# Reshaping a nanobody against a bacterial amidase domain

Our starting design is a nanobody modelled against a putative amidase domain-containing protein from Bacilli, where it sits mainly on a stretch of loop. All structures and binding changes here are computed by a model that judges predicted interfaces, and none is measured.

Target sequence: MPTYNRMAAVAYANRWWDSFNPEYPVFRDDCTNFISQCLRAGGAPMRGAPNRGQGWWMIGQPERWSYSWSVAHSLRWYLETSTQGLRATRVSSASELQLGDVIFYDFTGDGRIDHSTIVTRIEQGVPYVNAHTSNSSDRIYTYEDSSAYTPNMQYYYYHIEDEF

Starting nanobody: QVQLQESGGGLVQPGGSLRLSCAASGSVSSIFMMGWYRQAPGKQREQVATIRRNGRINYADSVKGRFTISRDNAKNTVYLQMNSLKPEDTAVYYCNALFEANEDYYAHSWGQGTQVTVSS

Predicted complex (target, then binder):
């Protein structure tokens, strides 16, 4: 069975957190595109092309992608509902996350996902993450030092399934 | 919709200097970022130096302090001044532009590549 290569995803996140991989387009809000690239580097299979509303995919000729590839809210929804390929289980606390897992952020608590990150290090149950847009490496997952942080911050933790 | 023309490569001795130029044409107002990538034989292409529309500059750790990127907005040209060159800098250097392909994303445009060889 093909398996999620968490170390490859982490290696990708550490290589590209402050730059752009030329094999992919760059978005004005790039955080989800970056996470999708990390998941792809970990071996996650693309599905659903060419329907932008279905699956999780990106193709380079011509450049096209699903909403879930590039939009944080859409990727979170795909992870909630997927039964094939890239799949995840929502967990209730950060301490349940493993390397290569994903966190979504609702900075204001209004139900809209504003940001996404990938776990690249865990220290005593505390995840540290990498991200694009406000490029971050080895940042504590809480984002409490972000100018976007509010007391209403909501975190959504997703454990990426080991088997596709 | 953005075309790039590179120049300035060549052969140089260790410790020497070269200056690369990259002129952009076409939809130049759509350019978000320009810069340089390089690829040595048997290695993956790596980002060397970039300059964004707002003037923010990024350098790879391996070239910091030795390479300087600059921009002439009137000519739509970026330059890479490469000083204190080492054999490890030997590669094909590609100019790159990220330009607005639509309202949501940027696409890459590439120059043809210019060889830089650092050898005694």
């Amino acid at each position: 069975m093909p398996t999620y290569n968490r170390m490859a995803a982490v290696a990708y996140a550490n290589r590209w957190w402050d730059s752009f991989n030329p094999e992919y387009p760059v978005f004005r809000d790039d955080c989800t595109n970056f996470i999708s690239q990390c998941l792809r580097a970990g071996g996650a299979p693309m599905r659903g092309a060419p329907n932008r509303g279905q699956g999780w995919w990106m193709i380079g000729q011509p450049e096209r992608w699903s909403y879930s590839w590039s939009v944080a809210h859409s990727l979170r929804w795909y992870l909630e509902t997927s039964t094939q390929g890239l799949r995840a289980t929502r967990v209730s606390s950060a301490s349940e996350l493993q390397l290569g897992d994903v966190i979504f952020y609702d900075f204001t608590g209004d139900g809209r996902i504003d940001h996404s990150t990938i776990v690249t290090r865990i220290e005593q149950g505390v995840p540290y993450v990498n991200a694009h847009t406000s490029n971050s490496s080895d940042r504590i997952y809480t984002y409490e030092d972000s100018s976007a942080y509010t007391p209403n911050m909501q975190y959504y933790y997703y454990h990426i399934e080991d088997e596709f | 919709q953005v075309q790039l023309q590179e120049s300035g490569g060549g052969l140089v001795q260790p410790g020497g200097s070269l200056r690369l130029s990259c002129a952009a044409s076409g939809s130049v107002s759509s350019i978000f970022m320009m810069g340089w990538y390089r690829q040595a034989p048997g290695k993956q292409r790596e980002q060397v130096a970039t300059i964004r529309r707002n003037g923010r500059i990024n350098y790879a750790d391996s070239v910091k302090g030795r390479f300087t990127i600059s921009r002439d907005n009137a000519k739509n040209t970026v330059y890479l001044q490469m000083n204190s060159l080492k054999p490890e800098d030997t590669a094909v250097y590609y100019c790159n532009a990220l330009f607005e392909a639509n309202e949501d994303y940027y696409a890459h445009s590439w120059g043809q590549g210019t060889q830089v060889t650092v050898s005694s």

Numbering runs sequentially along each chain rather than following an antibody scheme. The binder's Met33, Arg52 and Leu98 gather around target Phe20, while framework residues Tyr37 and Trp110 rest on target Pro22. CDR3 runs alongside target Val26, Phe27 and Arg28, making backbone hydrogen bonds. Each trial mutates the best design so far, the incumbent.

## 1. Tyr105→Leu

In CDR3, Tyr105 lies against target Pro25, Phe27 and Trp65. Is predicted binding preserved with leucine? Preserved and improved, so this becomes the incumbent.

Leucine keeps Phe27 and Trp65 but releases Pro25. Elsewhere, binder Arg56 gains a salt bridge to target Asp18, and His108 loses its contacts with target Pro22 and Tyr24. A smaller hydrophobic side chain may let the binder settle differently.

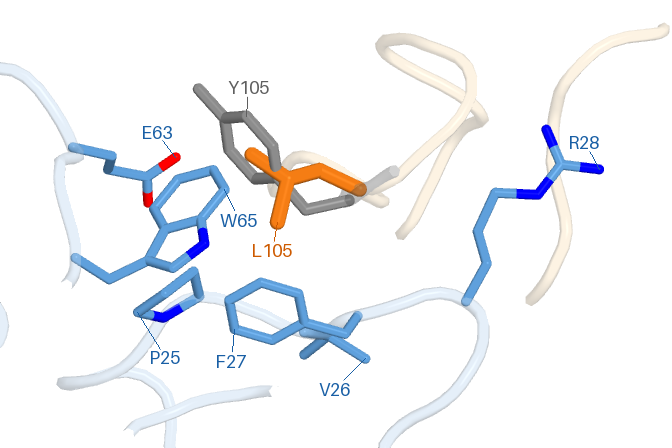
Tyr105→Leu near target Pro25, Phe27 and Trp65, with the old side chain gray, the new one orange and target residues blue. Each close-up shows one of several predicted models, with close polar atoms joined by dashes; some don't hold up in repeat predictions, and the text doesn't count them.

## 2. Leu98→Ile and Asp104→Asn

Both sit in CDR3: Leu98 touches target Phe20 and Val26, and Asp104 bonds backbone to backbone with target Arg28. Is the prediction a gain, a loss or neutral? A large loss.

Asn104 keeps the backbone bond, but Ile98 no longer reaches Val26. Isoleucine's branching may fit poorly, or the missing charge near Arg28 may matter; the pair cannot tell us which.

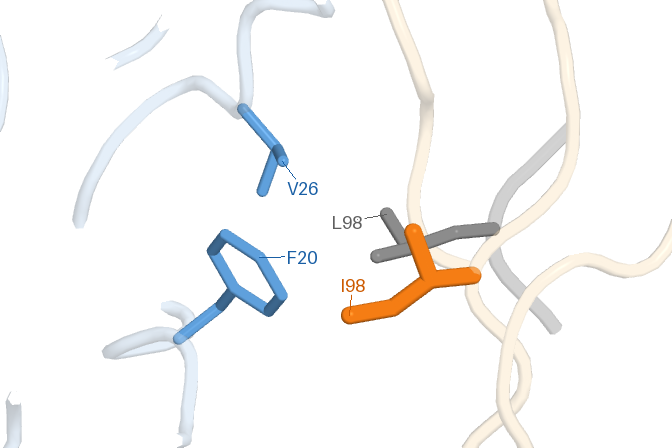
Leu98→Ile beside target Phe20 and Val26.

## 3. Tyr106→Val

Tyr106, in CDR3, lies along target Val26, Phe27 and Arg28 and shares a backbone hydrogen bond with Val26. Does valine make the modelled binder less sticky? Yes, far less.

The model can no longer place the binder reliably. Valine is probably too short to replace a ring spanning that stretch.

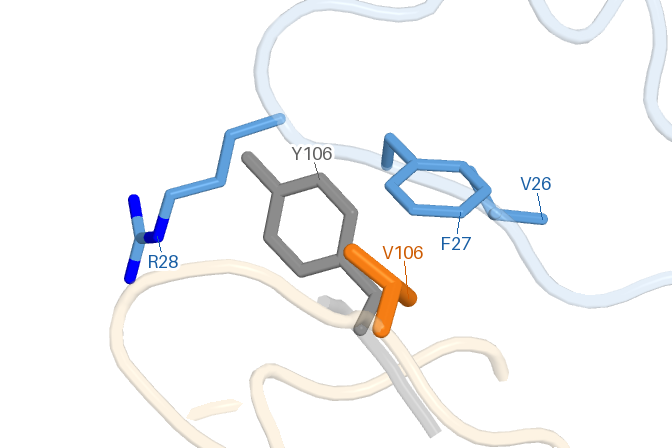
Tyr106→Val beside target Val26, Phe27 and Arg28.

## 4. Arg56→Phe and Leu105→Glu

Arg56, in CDR2, pairs with target Asp18, while Leu105 touches target Phe27 and Trp65. Does predicted binding survive these mutations intact? No, it is reduced.

Phe56 only grazes Asp18. Glu105 still meets the aromatic rings but brings its negative charge close to target Glu63. Either the lost salt bridge or the repulsion could be responsible.

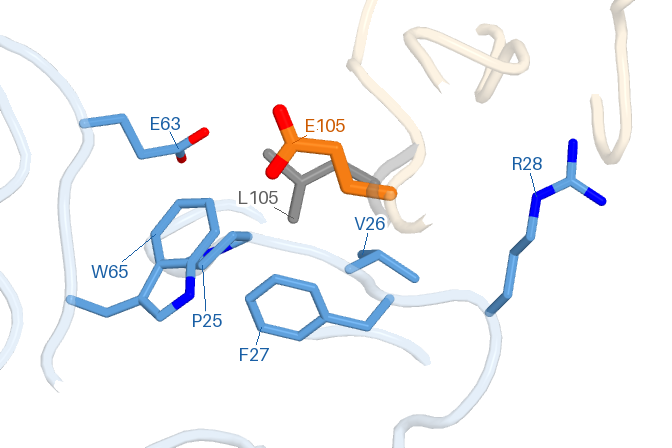
Leu105→Glu near target Phe27, Glu63 and Trp65.

## 5. Leu105→Ile

Leu105 still rests on target Phe27 and Trp65. Should we expect gain, loss or neither from its isomer? The prediction is about neutral, and the incumbent stays.

Isoleucine touches the same rings, which may explain the tolerance. Binder Glu103 gains a backbone hydrogen bond to target Arg28, while the Arg56 salt bridge disappears.

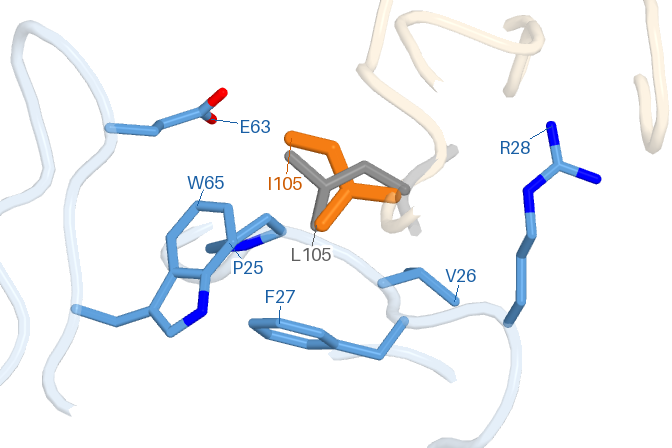
Leu105→Ile near target Phe27 and Trp65.

## 6. Arg56→Pro and Asn102→Ile

Arg56 supplies the salt bridge to target Asp18, and Asn102, in CDR3, makes a backbone hydrogen bond to target Arg28. Is this variant predicted to be less sticky? Yes, it is.

Neither replacement keeps a steady contact, and binder Asn58 loses its hydrogen bond to Asp18. A new salt bridge from binder Asp104 to Arg28 apparently cannot compensate.

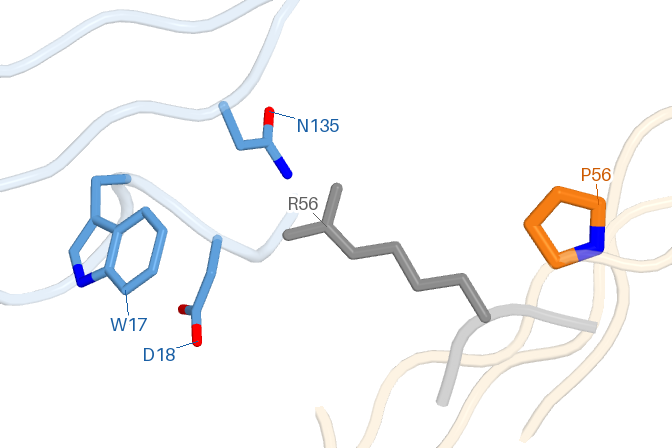
Arg56→Pro near target Trp17, Asp18 and Asn135.

## 7. Arg56→Asn and Leu98→Thr

Arg56 faces target Asp18, and Leu98 spans target Phe20 and Val26. Is computed binding preserved with smaller, polar residues? No, it falls sharply.

No dependable binding arrangement emerges. Removing a charge pair and a hydrophobic contact together plausibly costs too much, though we cannot divide the blame.

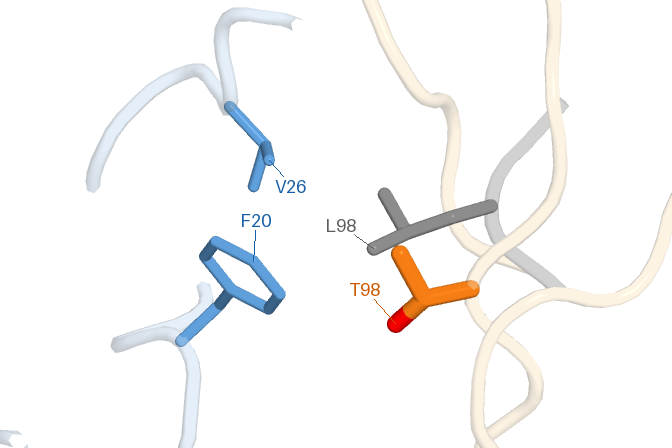
Leu98→Thr beside target Phe20 and Val26.

## 8. Arg52→Leu

In CDR2, Arg52 leans on target Phe20. Does the model call leucine a gain, a loss or neutral? A loss.

Leucine finds no lasting contact, and the neighbouring Arg56 loses its salt bridge to target Asp18. Arginine's reach probably matters here: being hydrophobic is little help if the side chain stops short.

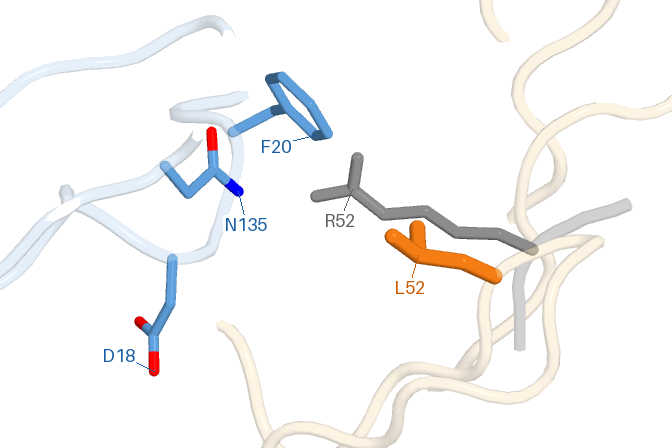
Arg52→Leu near target Asp18, Phe20 and Asn135.

## 9. Glu100→Pro and Asp104→Leu

These CDR3 acids both meet target Arg28, Glu100 through packing and a salt bridge, Asp104 through its backbone. Does the modelled binder become less sticky? No, it becomes stickier, and both mutations carry forward.

Pro100 still lies against Arg28. Leu104 keeps the backbone bond and adds contacts with target Phe27 and Trp65. Extra hydrophobic burial, perhaps with a stiffer loop, may outweigh the salt bridge, but neither mutation is tested alone.

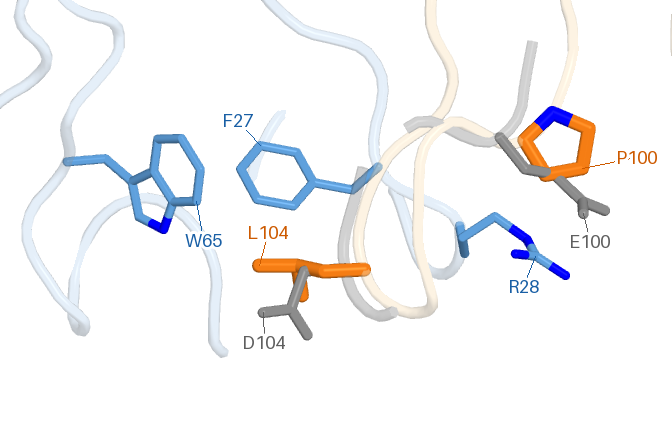
Asp104→Leu and Glu100→Pro near target Phe27, Arg28 and Trp65.

## 10. His108→Trp

In the incumbent, CDR3's His108 merely brushes target Val26. Does predicted binding hold up with tryptophan? It holds and improves, giving a new incumbent.

Trp108 presses against target Phe20, Pro22 and Val26. Its larger ring system appears to cover a nonpolar patch that histidine leaves underused.

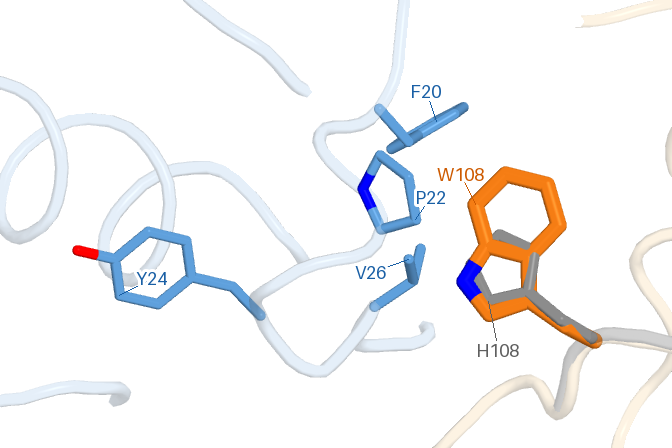
His108→Trp among target Phe20, Pro22, Tyr24 and Val26.

## 11. Leu98→Gly and Trp108→Tyr

Leu98 and Trp108 both touch target Phe20 and Val26, and Trp108 also reaches Pro22. Is the computed result a gain, a loss or neutral? A heavy loss.

The binder's position becomes uncertain. Deleting one side chain and shrinking the other probably hollows out their shared contact. Tyrosine alone remains untested.

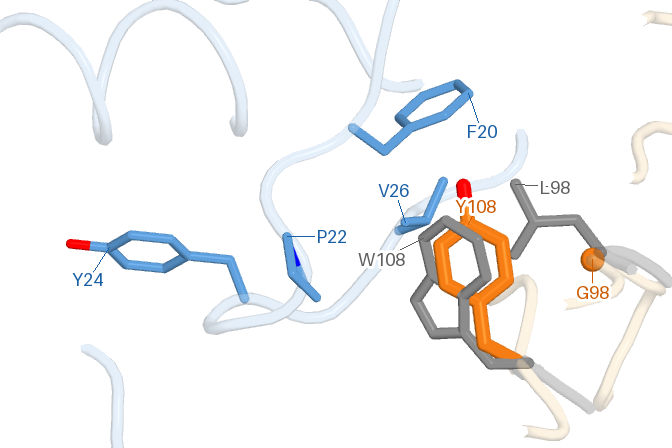
Trp108→Tyr and Leu98→Gly near target Phe20, Pro22 and Val26.

## 12. Arg56→Tyr and Asn58→Lys

Both CDR2 residues engage target Asp18, Arg56 by a salt bridge and Asn58 by a hydrogen bond and packing. Should we expect a less sticky binder? Yes, predicted binding weakens.

Tyr56 hydrogen-bonds to Asp18 and Lys58 forms a salt bridge with it, but binder Arg52 loses the bridge it makes there in the incumbent. The new partners may suit the aspartate less well than the original arrangement.

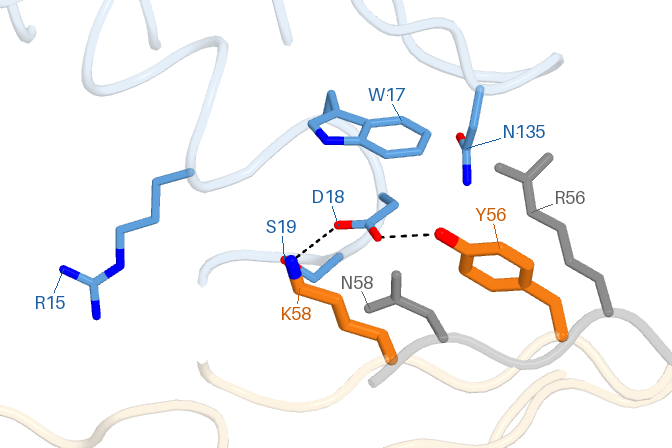
Arg56→Tyr and Asn58→Lys near target Trp17, Asp18 and Ser19.

## 13. Leu104→Met

Leu104 touches target Phe27 and Trp65 and bonds to the backbone of Arg28. Is modelled binding preserved with methionine? Yes, essentially preserved, and the incumbent keeps its leucine.

Met104 retains Phe27 and the backbone bond while giving up Trp65. That suggests some freedom in which hydrophobic side chain sits here.

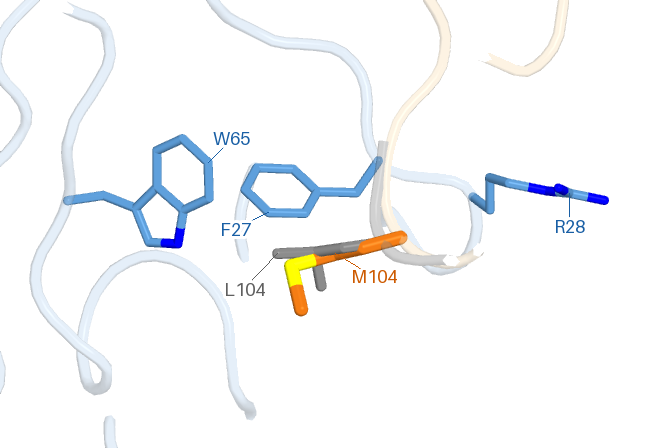
Leu104→Met near target Phe27, Arg28 and Trp65.

## 14. Leu105→Ile

Leu105 now shares target Phe27 and Trp65 with Leu104. In this setting, is isoleucine a predicted gain, loss or neutral change? A loss.

Ile105 keeps both rings, but Leu104 slips off Phe27, and binder Arg52 and Arg56 lose their salt bridges to target Asp18. The same mutation is neutral in trial 5, so its fit seems to depend on its neighbours.

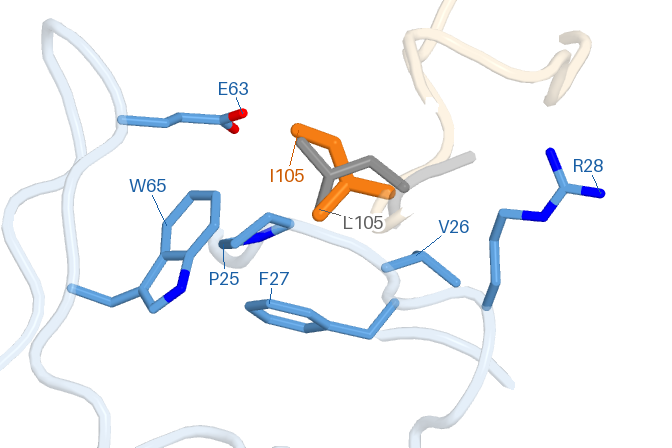
Leu105→Ile beside target Pro25, Phe27 and Trp65.

## 15. Leu105→Tyr

This mutation restores the starting residue where Leu105 meets target Phe27 and Trp65. Does the binder become less sticky in the model? Yes, less sticky.

Tyr105 touches both rings, but Leu104 loses them, and the Arg52 salt bridge goes despite new hydrogen bonds elsewhere. Tyrosine may crowd its neighbour, and leucine is again preferred, as in trial 1.

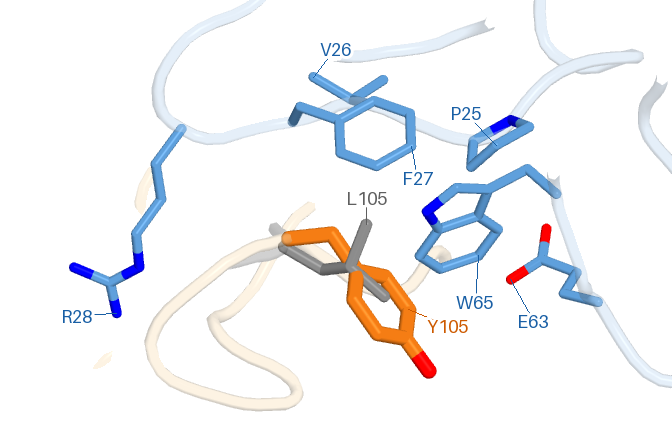
Leu105→Tyr beside target Pro25, Phe27 and Trp65.

## 16. Asn58→Lys

Asn58 nestles against target Asp18 and hydrogen-bonds to it. Is predicted binding preserved with lysine alone? No, it is reduced.

Lys58 scarcely reaches target Trp17 and Asp18, and binder Arg52 loses both Asp18 and Phe20. With trial 12, this suggests that another positive charge unsettles a site already served by arginines.

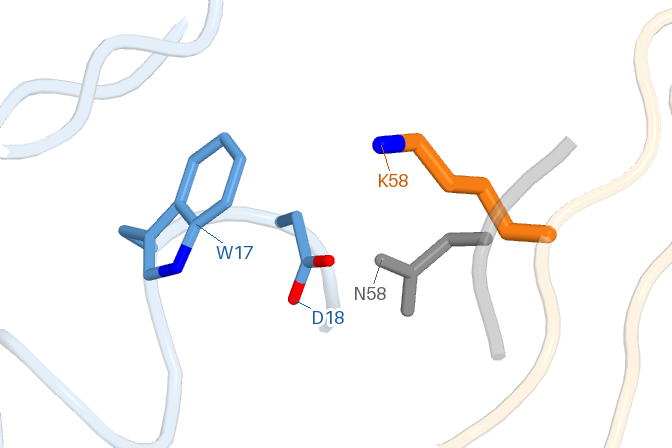
Asn58→Lys near target Trp17 and Asp18.

## What the target asks of a binder

The best design is the incumbent from trial 10, carrying Glu100→Pro, Asp104→Leu, Tyr105→Leu and His108→Trp. It is predicted to bind far better than the start, with a confidently modelled interface.

Final nanobody: QVQLQESGGGLVQPGGSLRLSCAASGSVSSIFMMGWYRQAPGKQREQVATIRRNGRINYADSVKGRFTISRDNAKNTVYLQMNSLKPEDTAVYYCNALFPANELLYAWSWGQGTQVTVSS

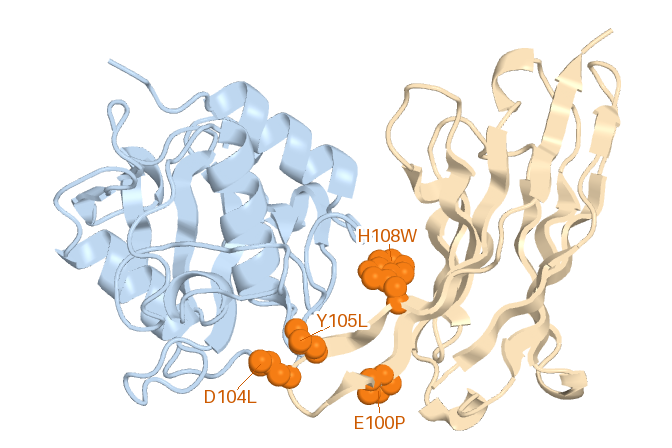
The final complex, with the target pale blue, the binder pale orange and side chains that differ from the start as orange spheres.

The predictions favor hydrophobic coverage of two target patches. Phe20, Pro22 and Val26 suit a large aromatic at binder position 108, alongside Leu98; every variant replacing that leucine fares far worse, though always with a second mutation. Phe27 and Trp65 suit leucine at 105 and leucine or methionine at 104. Between the patches, Tyr106 lies along target Val26 to Arg28, where CDR3's backbone hydrogen bonds persist and the Glu100 salt bridge appears dispensable.

At target Asp18, the predictions favor keeping binder Arg52, Arg56 and Asn58, although Arg56 is never changed alone. They argue against shrinking positions 52 or 106, placing lysine at 58, or putting tyrosine or isoleucine at 105 beside Leu104. An acid at 105, close to target Glu63, is probably also best avoided.